Designing a minibinder against anhydro-N-acetylmuramic acid kinase

The target is anhydro-N-acetylmuramic acid kinase from Bacteroidota, possibly a single domain of it.

Target sequence: MKIILETDRLYLRELNIQDSEVFYNLNLNPNVIRYTGNSAFKNIEEAKQFLLNYQDYKLNGFGRWAVIEKENEEFLGWCGLKYDKGKNETDIGFRFFEEQWNKGYATESAKACVEYGFEKLNLKTIIGRAMKNNIASIKVLEKIGLQFVNEFDFDEANIGLIYKIENNKAFT

Starting binder sequence: MSELRKKLKKFERRLKSQGSSNPEYYEELIEEFKKALEEYEKTGKLNAGVMERILTAFNWFLYMNN

Backbone model:
Amino acid sequence: MKIILETDRLYLRELNIQDSEVFYNLNLNPNVIRYTGNSAFKNIEEAKQFLLNYQDYKLNGFGRWAVIEKENEEFLGWCGLKYDKGKNETDIGFRFFEEQWNKGYATESAKACVEYGFEKLNLKTIIGRAMKNNIASIKVLEKIGLQFVNEFDFDEANIGLIYKIENNKAFT
Amino acid sequence: MSELRKKLKKFERRLKSQGSSNPEYYEELIEEFKKALEEYEKTGKLNAGVMERILTAFNWFLYMNN
């Protein structure tokens, strides 16, 4: 097991197929996926196949990571960075079990991921996107230092917001 | 507009706003989706296996997005 980064309460590691059941359960709750546009997995086997085919770590050296609570080894959700090759942009994203909301875990993990992206990956800019009505996600983006840029068409019926943070040390 | 055409439009918009590390794969999936819809509109026949694979891939694209 390789630890990617560590905070006061958390460590982050790559997702793997042993996470299949908990990853299935994370995405089963309609409140968790309310603003993301995806459907729940059909079963644990589909979640396993998704995790087997998640290539971001191999392609980019980073991706969305499992967020683990240090004291009890509990899987809380995922948080991390995703590369968009077409735009040459990297975003911050997160998704947590509903019972783990409002404990500061999203802010704690996302702030650490941004710092990792700037310090270890030498990224110049990190983007955050969320549906406008997803107030909780927008608050996390703001708390970790991202600033509003613009609106965008999220899908046919919904408006999204784009946030950004720049690496002050990467101007050269 | 059919429900499948609405899903194609949503997929195109989500790819445009939140892309991927492998955009060529998803561009090919969009072309397959369009071709399957054209066949359905001409013949009344939809290959359920092909359509399920495409919709599954679109759903998978979304699992790691905000």

All structures and binding effects described here are predicted by computation, and none has been measured.

What does G19I do in the loop after the binder's first helix? The modelled interface deteriorates sharply. The backbone of G19 hydrogen-bonds to target K82, but with isoleucine no reliable binding pose emerges. The loop may need glycine's flexibility or small size.

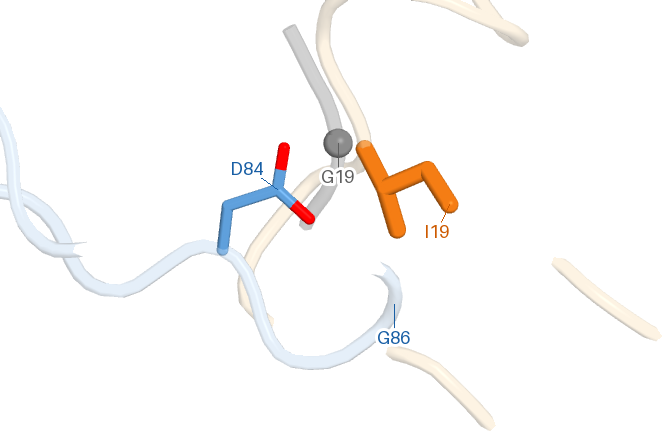
G19I near target D84 and G86, with the old side chain gray, the new one orange and target residues blue. In every panel, a dashed line is a polar contact in that particular model; only those that persist from model to model count as bonds in the text.

How does R14Y, in the first helix, fare? Here too the modelled interface deteriorates greatly. R14 hydrogen-bonds to the backbone of target T36 and rests against F154, whereas the tyrosine variant cannot be placed with confidence. A rigid ring probably cannot reproduce arginine's flexible reach.

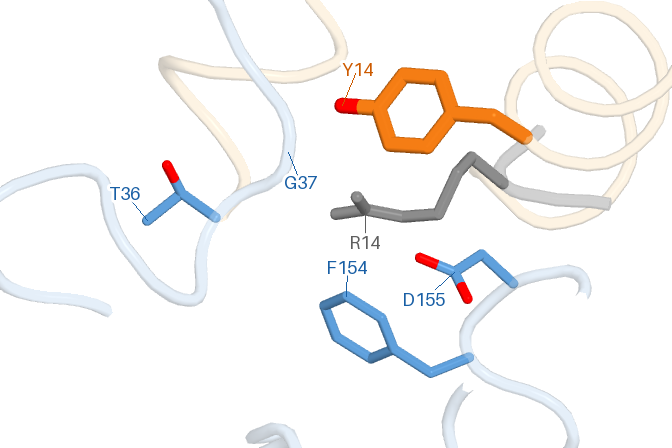
R14Y laid onto the earlier pose, with target T36, G37, F154 and D155.

What follows from E52Q and W60I together in the third helix? The modelled interface deteriorates severely, leaving no dependable pose. In the starting design, E52 forms a salt bridge with target K42, while W60 hydrogen-bonds to E46 and lies against Q49, F50 and N53. The variant removes both a charge and a broad ring, so neither can be blamed alone.

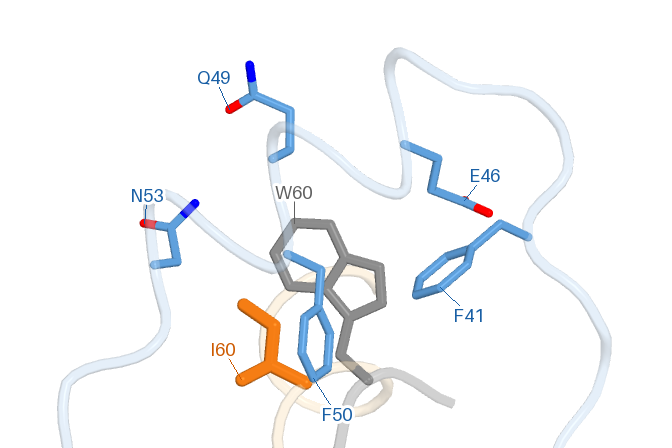
W60I among target F41, E46, Q49, F50 and N53.

And M64D, at the end of the third helix? The modelled interface deteriorates. M64 nestles among target F23, F50, Y54, R64 and W78, a largely aromatic pocket. Aspartate keeps touching Y54 and gains a salt bridge with K82, but gives up most of the pocket and sits near the negative D56. The new ion pair apparently cannot repay the lost nonpolar contact.

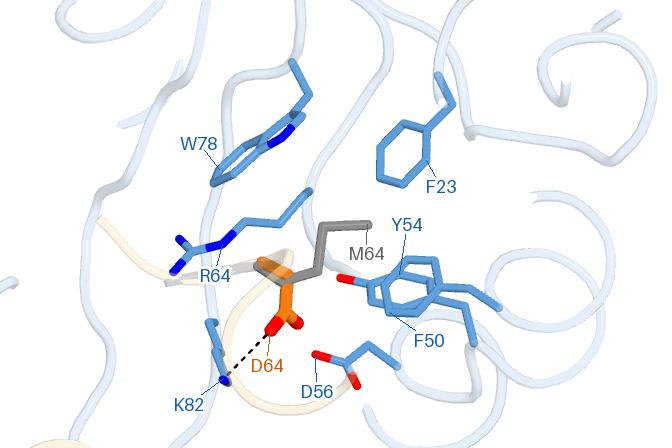
M64D with target F23, F50, Y54, D56, R64, W78 and K82.

What if M64D comes with S20P and S21D in the binder's first loop? The deterioration of the modelled interface is large, and the pose becomes uncertain. S20 and S21 normally pair their backbones with target K85 and Y83, and S21 also hydrogen-bonds to N60. Since M64D alone retains a pose, the loop substitutions probably add damage, perhaps because proline restricts the backbone and lacks an amide hydrogen.

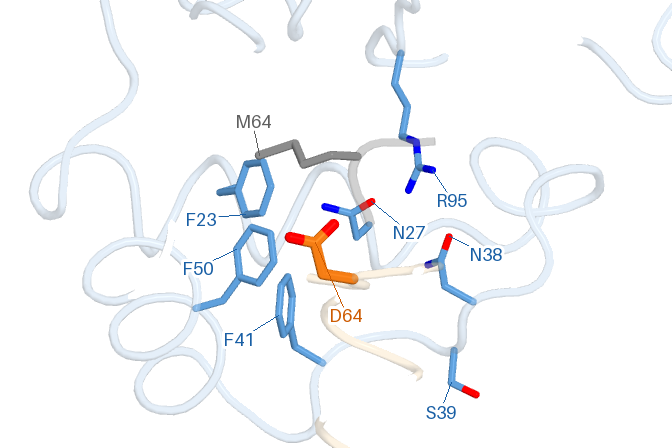
M64D in this variant, laid onto the earlier pose, with target F23, N38, F41, F50 and R95.

How does M64Q behave on its own? The modelled interface deteriorates steeply, with no trustworthy pose. Glutamine is about as long as methionine, so its polar tip is the likely misfit in the target's aromatic pocket. The contacts do not explain why it fares worse than aspartate.

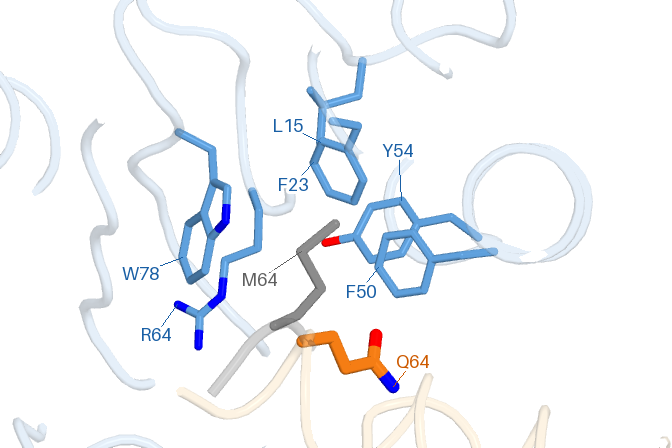
M64Q with target L15, F23, F50, Y54, R64 and W78.

What comes of Q18K in the first helix with E52K in the third? The modelled interface holds about level, and the starting design remains the running best. Q18 only grazes the target, while K18 makes a backbone hydrogen bond with target K85 and approaches the similarly charged K82. K52 loses the salt bridge to target K42. The binder shifts, gaining contacts with target G86 and N53 and losing others with T36, D155 and E156. The salt bridge thus looks dispensable, at least in this pose.

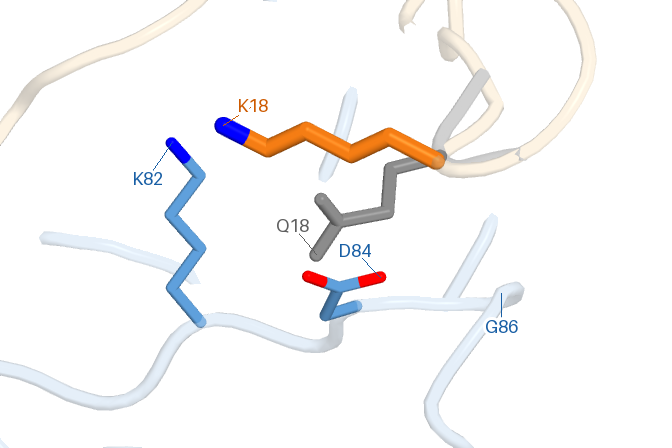
Q18K with target K82, D84 and G86, the old binder laid onto the new pose.

Where do K16E in the first helix and N59Y and M64W in the third lead? Together they make the modelled interface deteriorate. E16 keeps the backbone bond to target K87, Y59 adds contact with F41, and W64 fills the pocket out to L15. Elsewhere, binder R14 and W60 lose their hydrogen bonds to target T36 and E46. The larger rings may displace their neighbours, though no substitution is isolated.

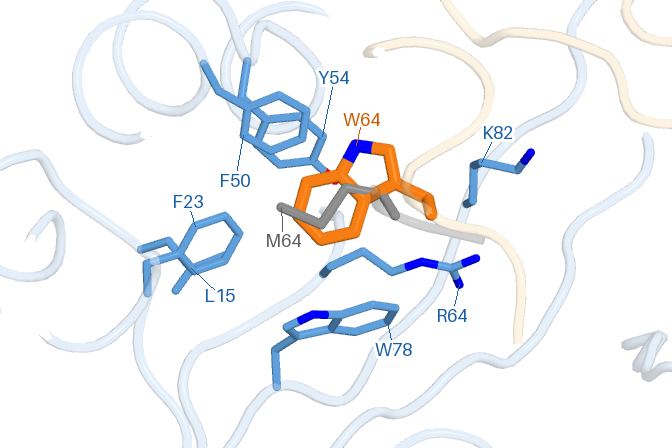
M64W with target L15, F23, F50, Y54, R64 and W78.

What is the effect of S17N in the first helix? The modelled interface improves greatly, and this variant becomes the running best. Like serine, N17 touches target F152 and bonds through its backbone to R129, but its longer amide side chain also hydrogen-bonds to the backbone of D153 and F154. Nearby, binder R13 gains contact with target D153 and a salt bridge with E156, and R14 meets D155. Asparagine seems to anchor the helix against this acidic stretch.

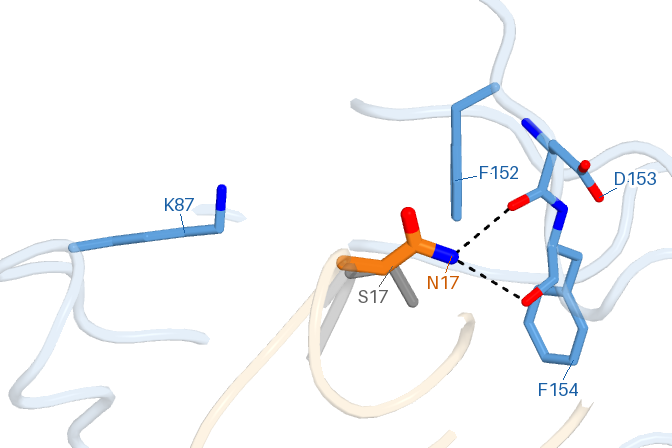
S17N with target K87, F152, D153 and F154.

With N17 in place, what do R14Y and the third-helix substitution N59A do? The modelled interface deteriorates drastically, and no credible pose is found. The variant gives up R14, with its bond to target T36, and N59, which lies against N38 and S39 and hydrogen-bonds to the S39 backbone. R14Y was already damaging alone, so this says little about alanine.

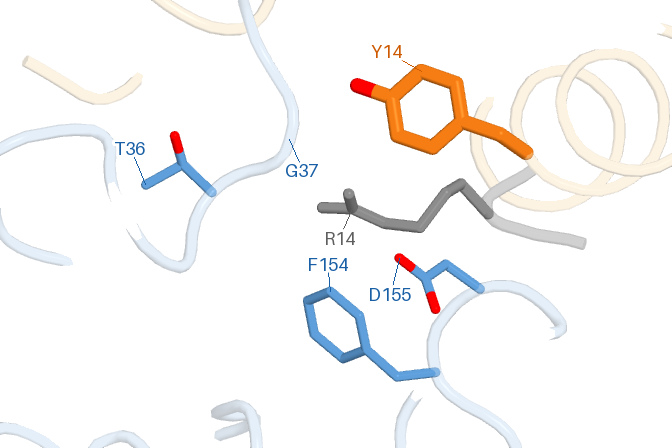
R14Y in this variant, laid onto the earlier pose, with target T36, G37, F154 and D155.

What about N59T by itself? A large deterioration of the modelled interface follows. T59 makes a backbone hydrogen bond to target N38, but loses asparagine's snug fit against N38 and S39 and its bond to the S39 backbone. Farther away, binder R13 loses its salt bridge with target D153. The short, branched threonine probably cannot reach along this target loop.

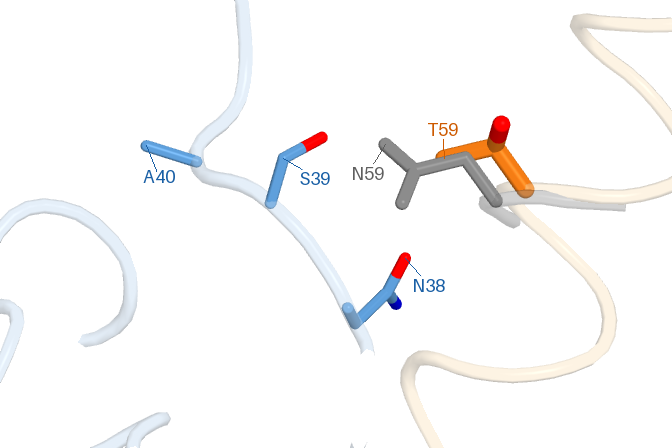
N59T beside target N38, S39 and A40.

How do T56H in the third helix and N65E in the binder's tail work out? The modelled interface deteriorates heavily. H56 hydrogen-bonds to target E46, which threonine only brushed. E65 turns the hydrogen bond with target K82 into a salt bridge, but also comes near the negative D91. Repulsion there, along with lost contact between binder Q18 and target R129, may outweigh the gains, though histidine could share the blame.

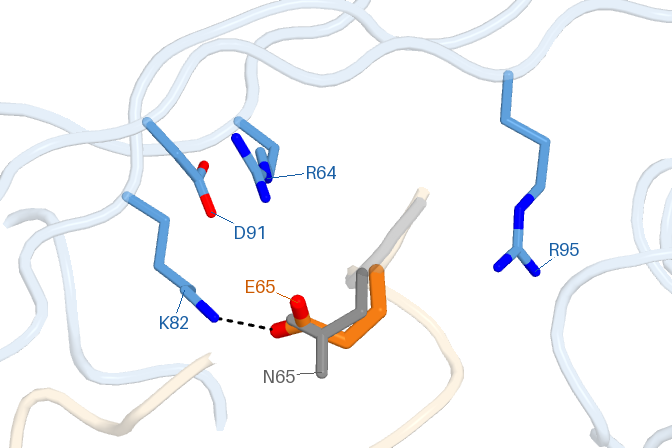
N65E with target R64, K82, D91 and R95.

What happens with Q18N and S21Y, at the end of the first helix and in the loop beyond? Again the modelled interface deteriorates sharply. In the running best, Q18 hydrogen-bonds to target D91 and touches R129; N18 bonds to D91 and K82 but leaves R129. Y21 leans on target Q55, D56 and L59, abandoning serine's hydrogen bonds to N60 and Y83. That loss is the likelier cause, although the pair is not separated.

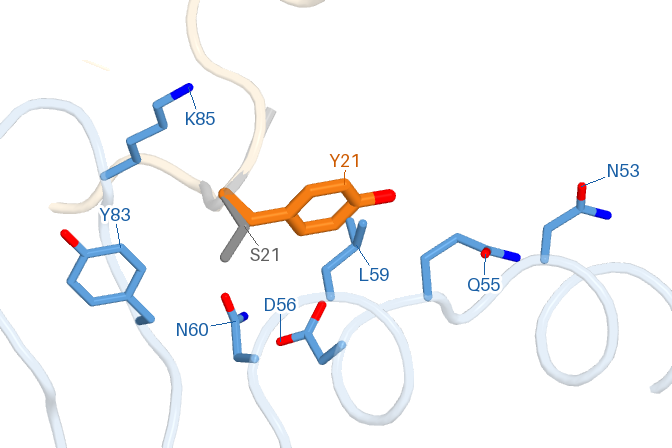
S21Y with target Q55, D56, L59, N60 and Y83.

And K16Y in the first helix with L62V in the third? This pair makes the modelled interface deteriorate. Y16 keeps the backbone bond to target K87, and V62 still touches N38 while adding a backbone bond to R95. These local contacts do not explain the decline, but binder R13 and R14 lose their hold on target E156 and D155.

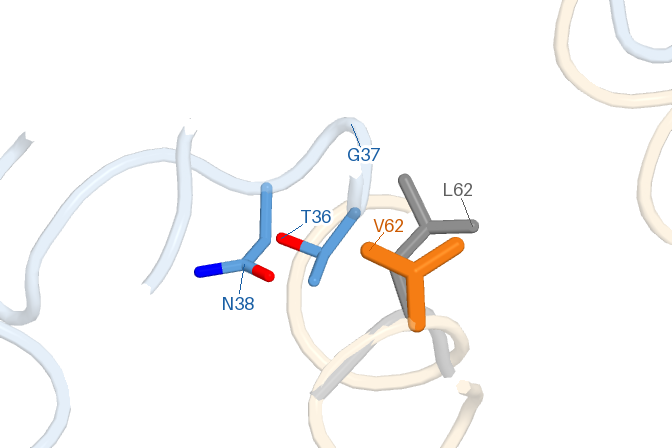
L62V beside target T36, G37 and N38.

What results from K10E in the first helix and N65R in the tail? The modelled interface deteriorates. K10 only skims the target's acidic loop, whereas E10 puts a negative charge near D155. R65 replaces the hydrogen bond to target K82 with a meeting of positive charges, and binder R13 loses its salt bridges to D153 and E156. Repulsion at either site could be responsible.

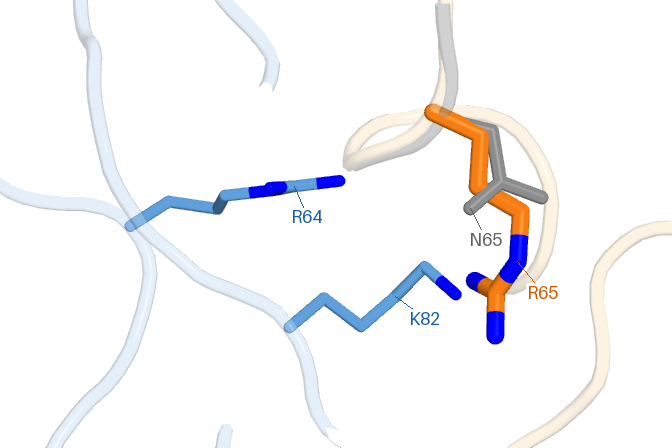
N65R with target R64 and K82.

How does the design respond to N22M in the first loop, Y63A in the third helix and N66Q at the tail's end? The modelled interface improves, and all three enter the running best. M22 settles against target L59, where asparagine had no lasting contact. Q66 keeps the bond to the target F94 backbone, lies against that residue, and trades a bond with R129 for one with S137. A63 sheds tyrosine's contacts with the target stretch from N38 to F41, keeping F50 and the backbone bond to R95. Credit cannot be divided, but in this combination the heavily engaged tyrosine is unnecessary.

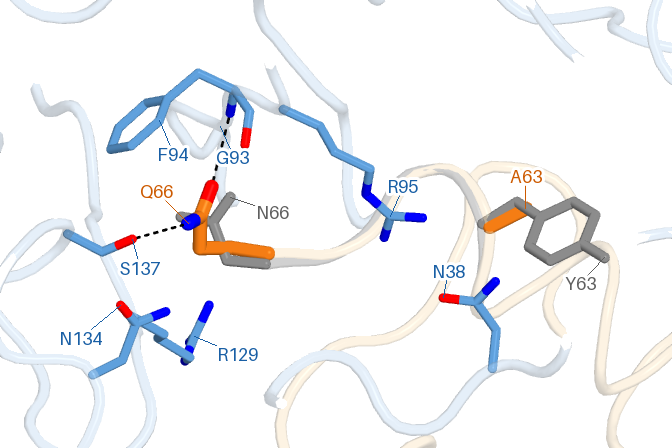
Y63A and N66Q with target N38, F94, R95, R129 and S137.

What do Q18E in the first helix and N65S in the tail bring? With them the modelled interface improves, and both are carried forward. E18 exchanges a hydrogen bond to target D91 for a salt bridge with K82, despite staying near D91's negative charge. S65 preserves asparagine's bonds to target K82 and R95. The salt bridge is a plausible source of the gain, perhaps helped by the smaller serine, but neither substitution is tested alone.

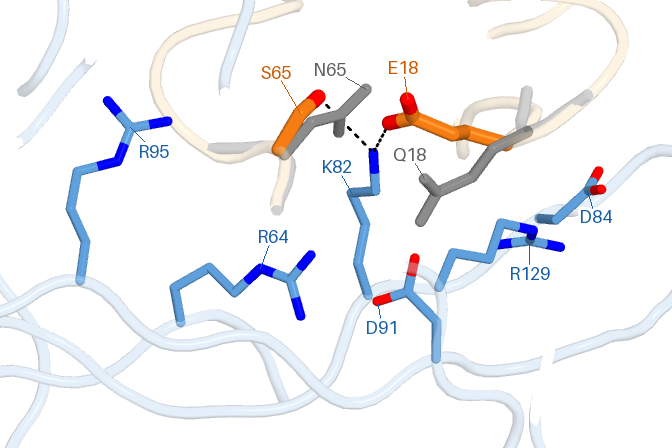
N65S and Q18E with target K82, D84, D91, R95 and R129.

What does W60F change in the third helix? The modelled interface is essentially unchanged, so the running best keeps tryptophan. F60 still covers target E46, Q49 and F50 and adds F41, while losing N53 and the hydrogen bond to E46. Binder S65 also loses its bond to target K82. An aromatic face appears to matter more here than tryptophan's hydrogen bond.

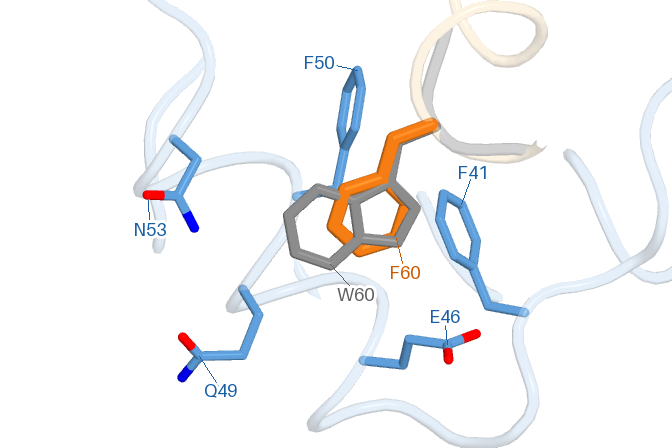
W60F among target F41, E46, Q49, F50 and N53.

The best design overall carries S17N, Q18E, N22M, Y63A, N65S and N66Q. Its modelled interface is confidently predicted and greatly improved over the start.

Final binder sequence: MSELRKKLKKFERRLKNEGSSMPEYYEELIEEFKKALEEYEKTGKLNAGVMERILTAFNWFLAMSQ

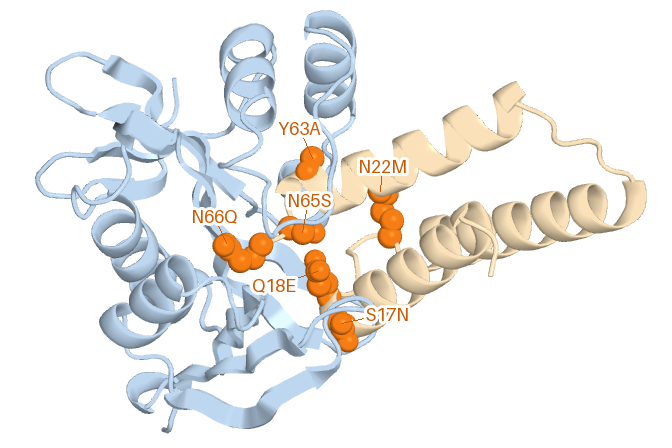
The whole final complex, with the target pale blue, the binder pale orange and side chains that differ from the start as orange spheres.

For this target, the predictions favor asparagine at binder position 17 to bond with the backbone of target D153 and F154, supported by arginines at 13 and 14 along the acidic stretch. They favor glycine at 19 and serines at 20 and 21, where the binder follows the target's backbone around Y83 and K85. In the third helix, they favor asparagine at 59 against target N38 and S39, an aromatic ring at 60 over F50, and methionine at 64 in the aromatic pocket.

On evidence from combined substitutions, the predictions also favor glutamate at binder position 18 and a small neutral polar residue at 65 beside target K82, methionine at 22 against L59, and glutamine at 66 near F94 and S137, with alanine sufficient at 63. They disfavor polar or charged side chains at binder position 64, tyrosine at 14, isoleucine at 19 and threonine at 59. Less certainly, they argue against bulk at 21, a long charged residue at 65, and changes that pull binder R13 away from the target's acidic residues.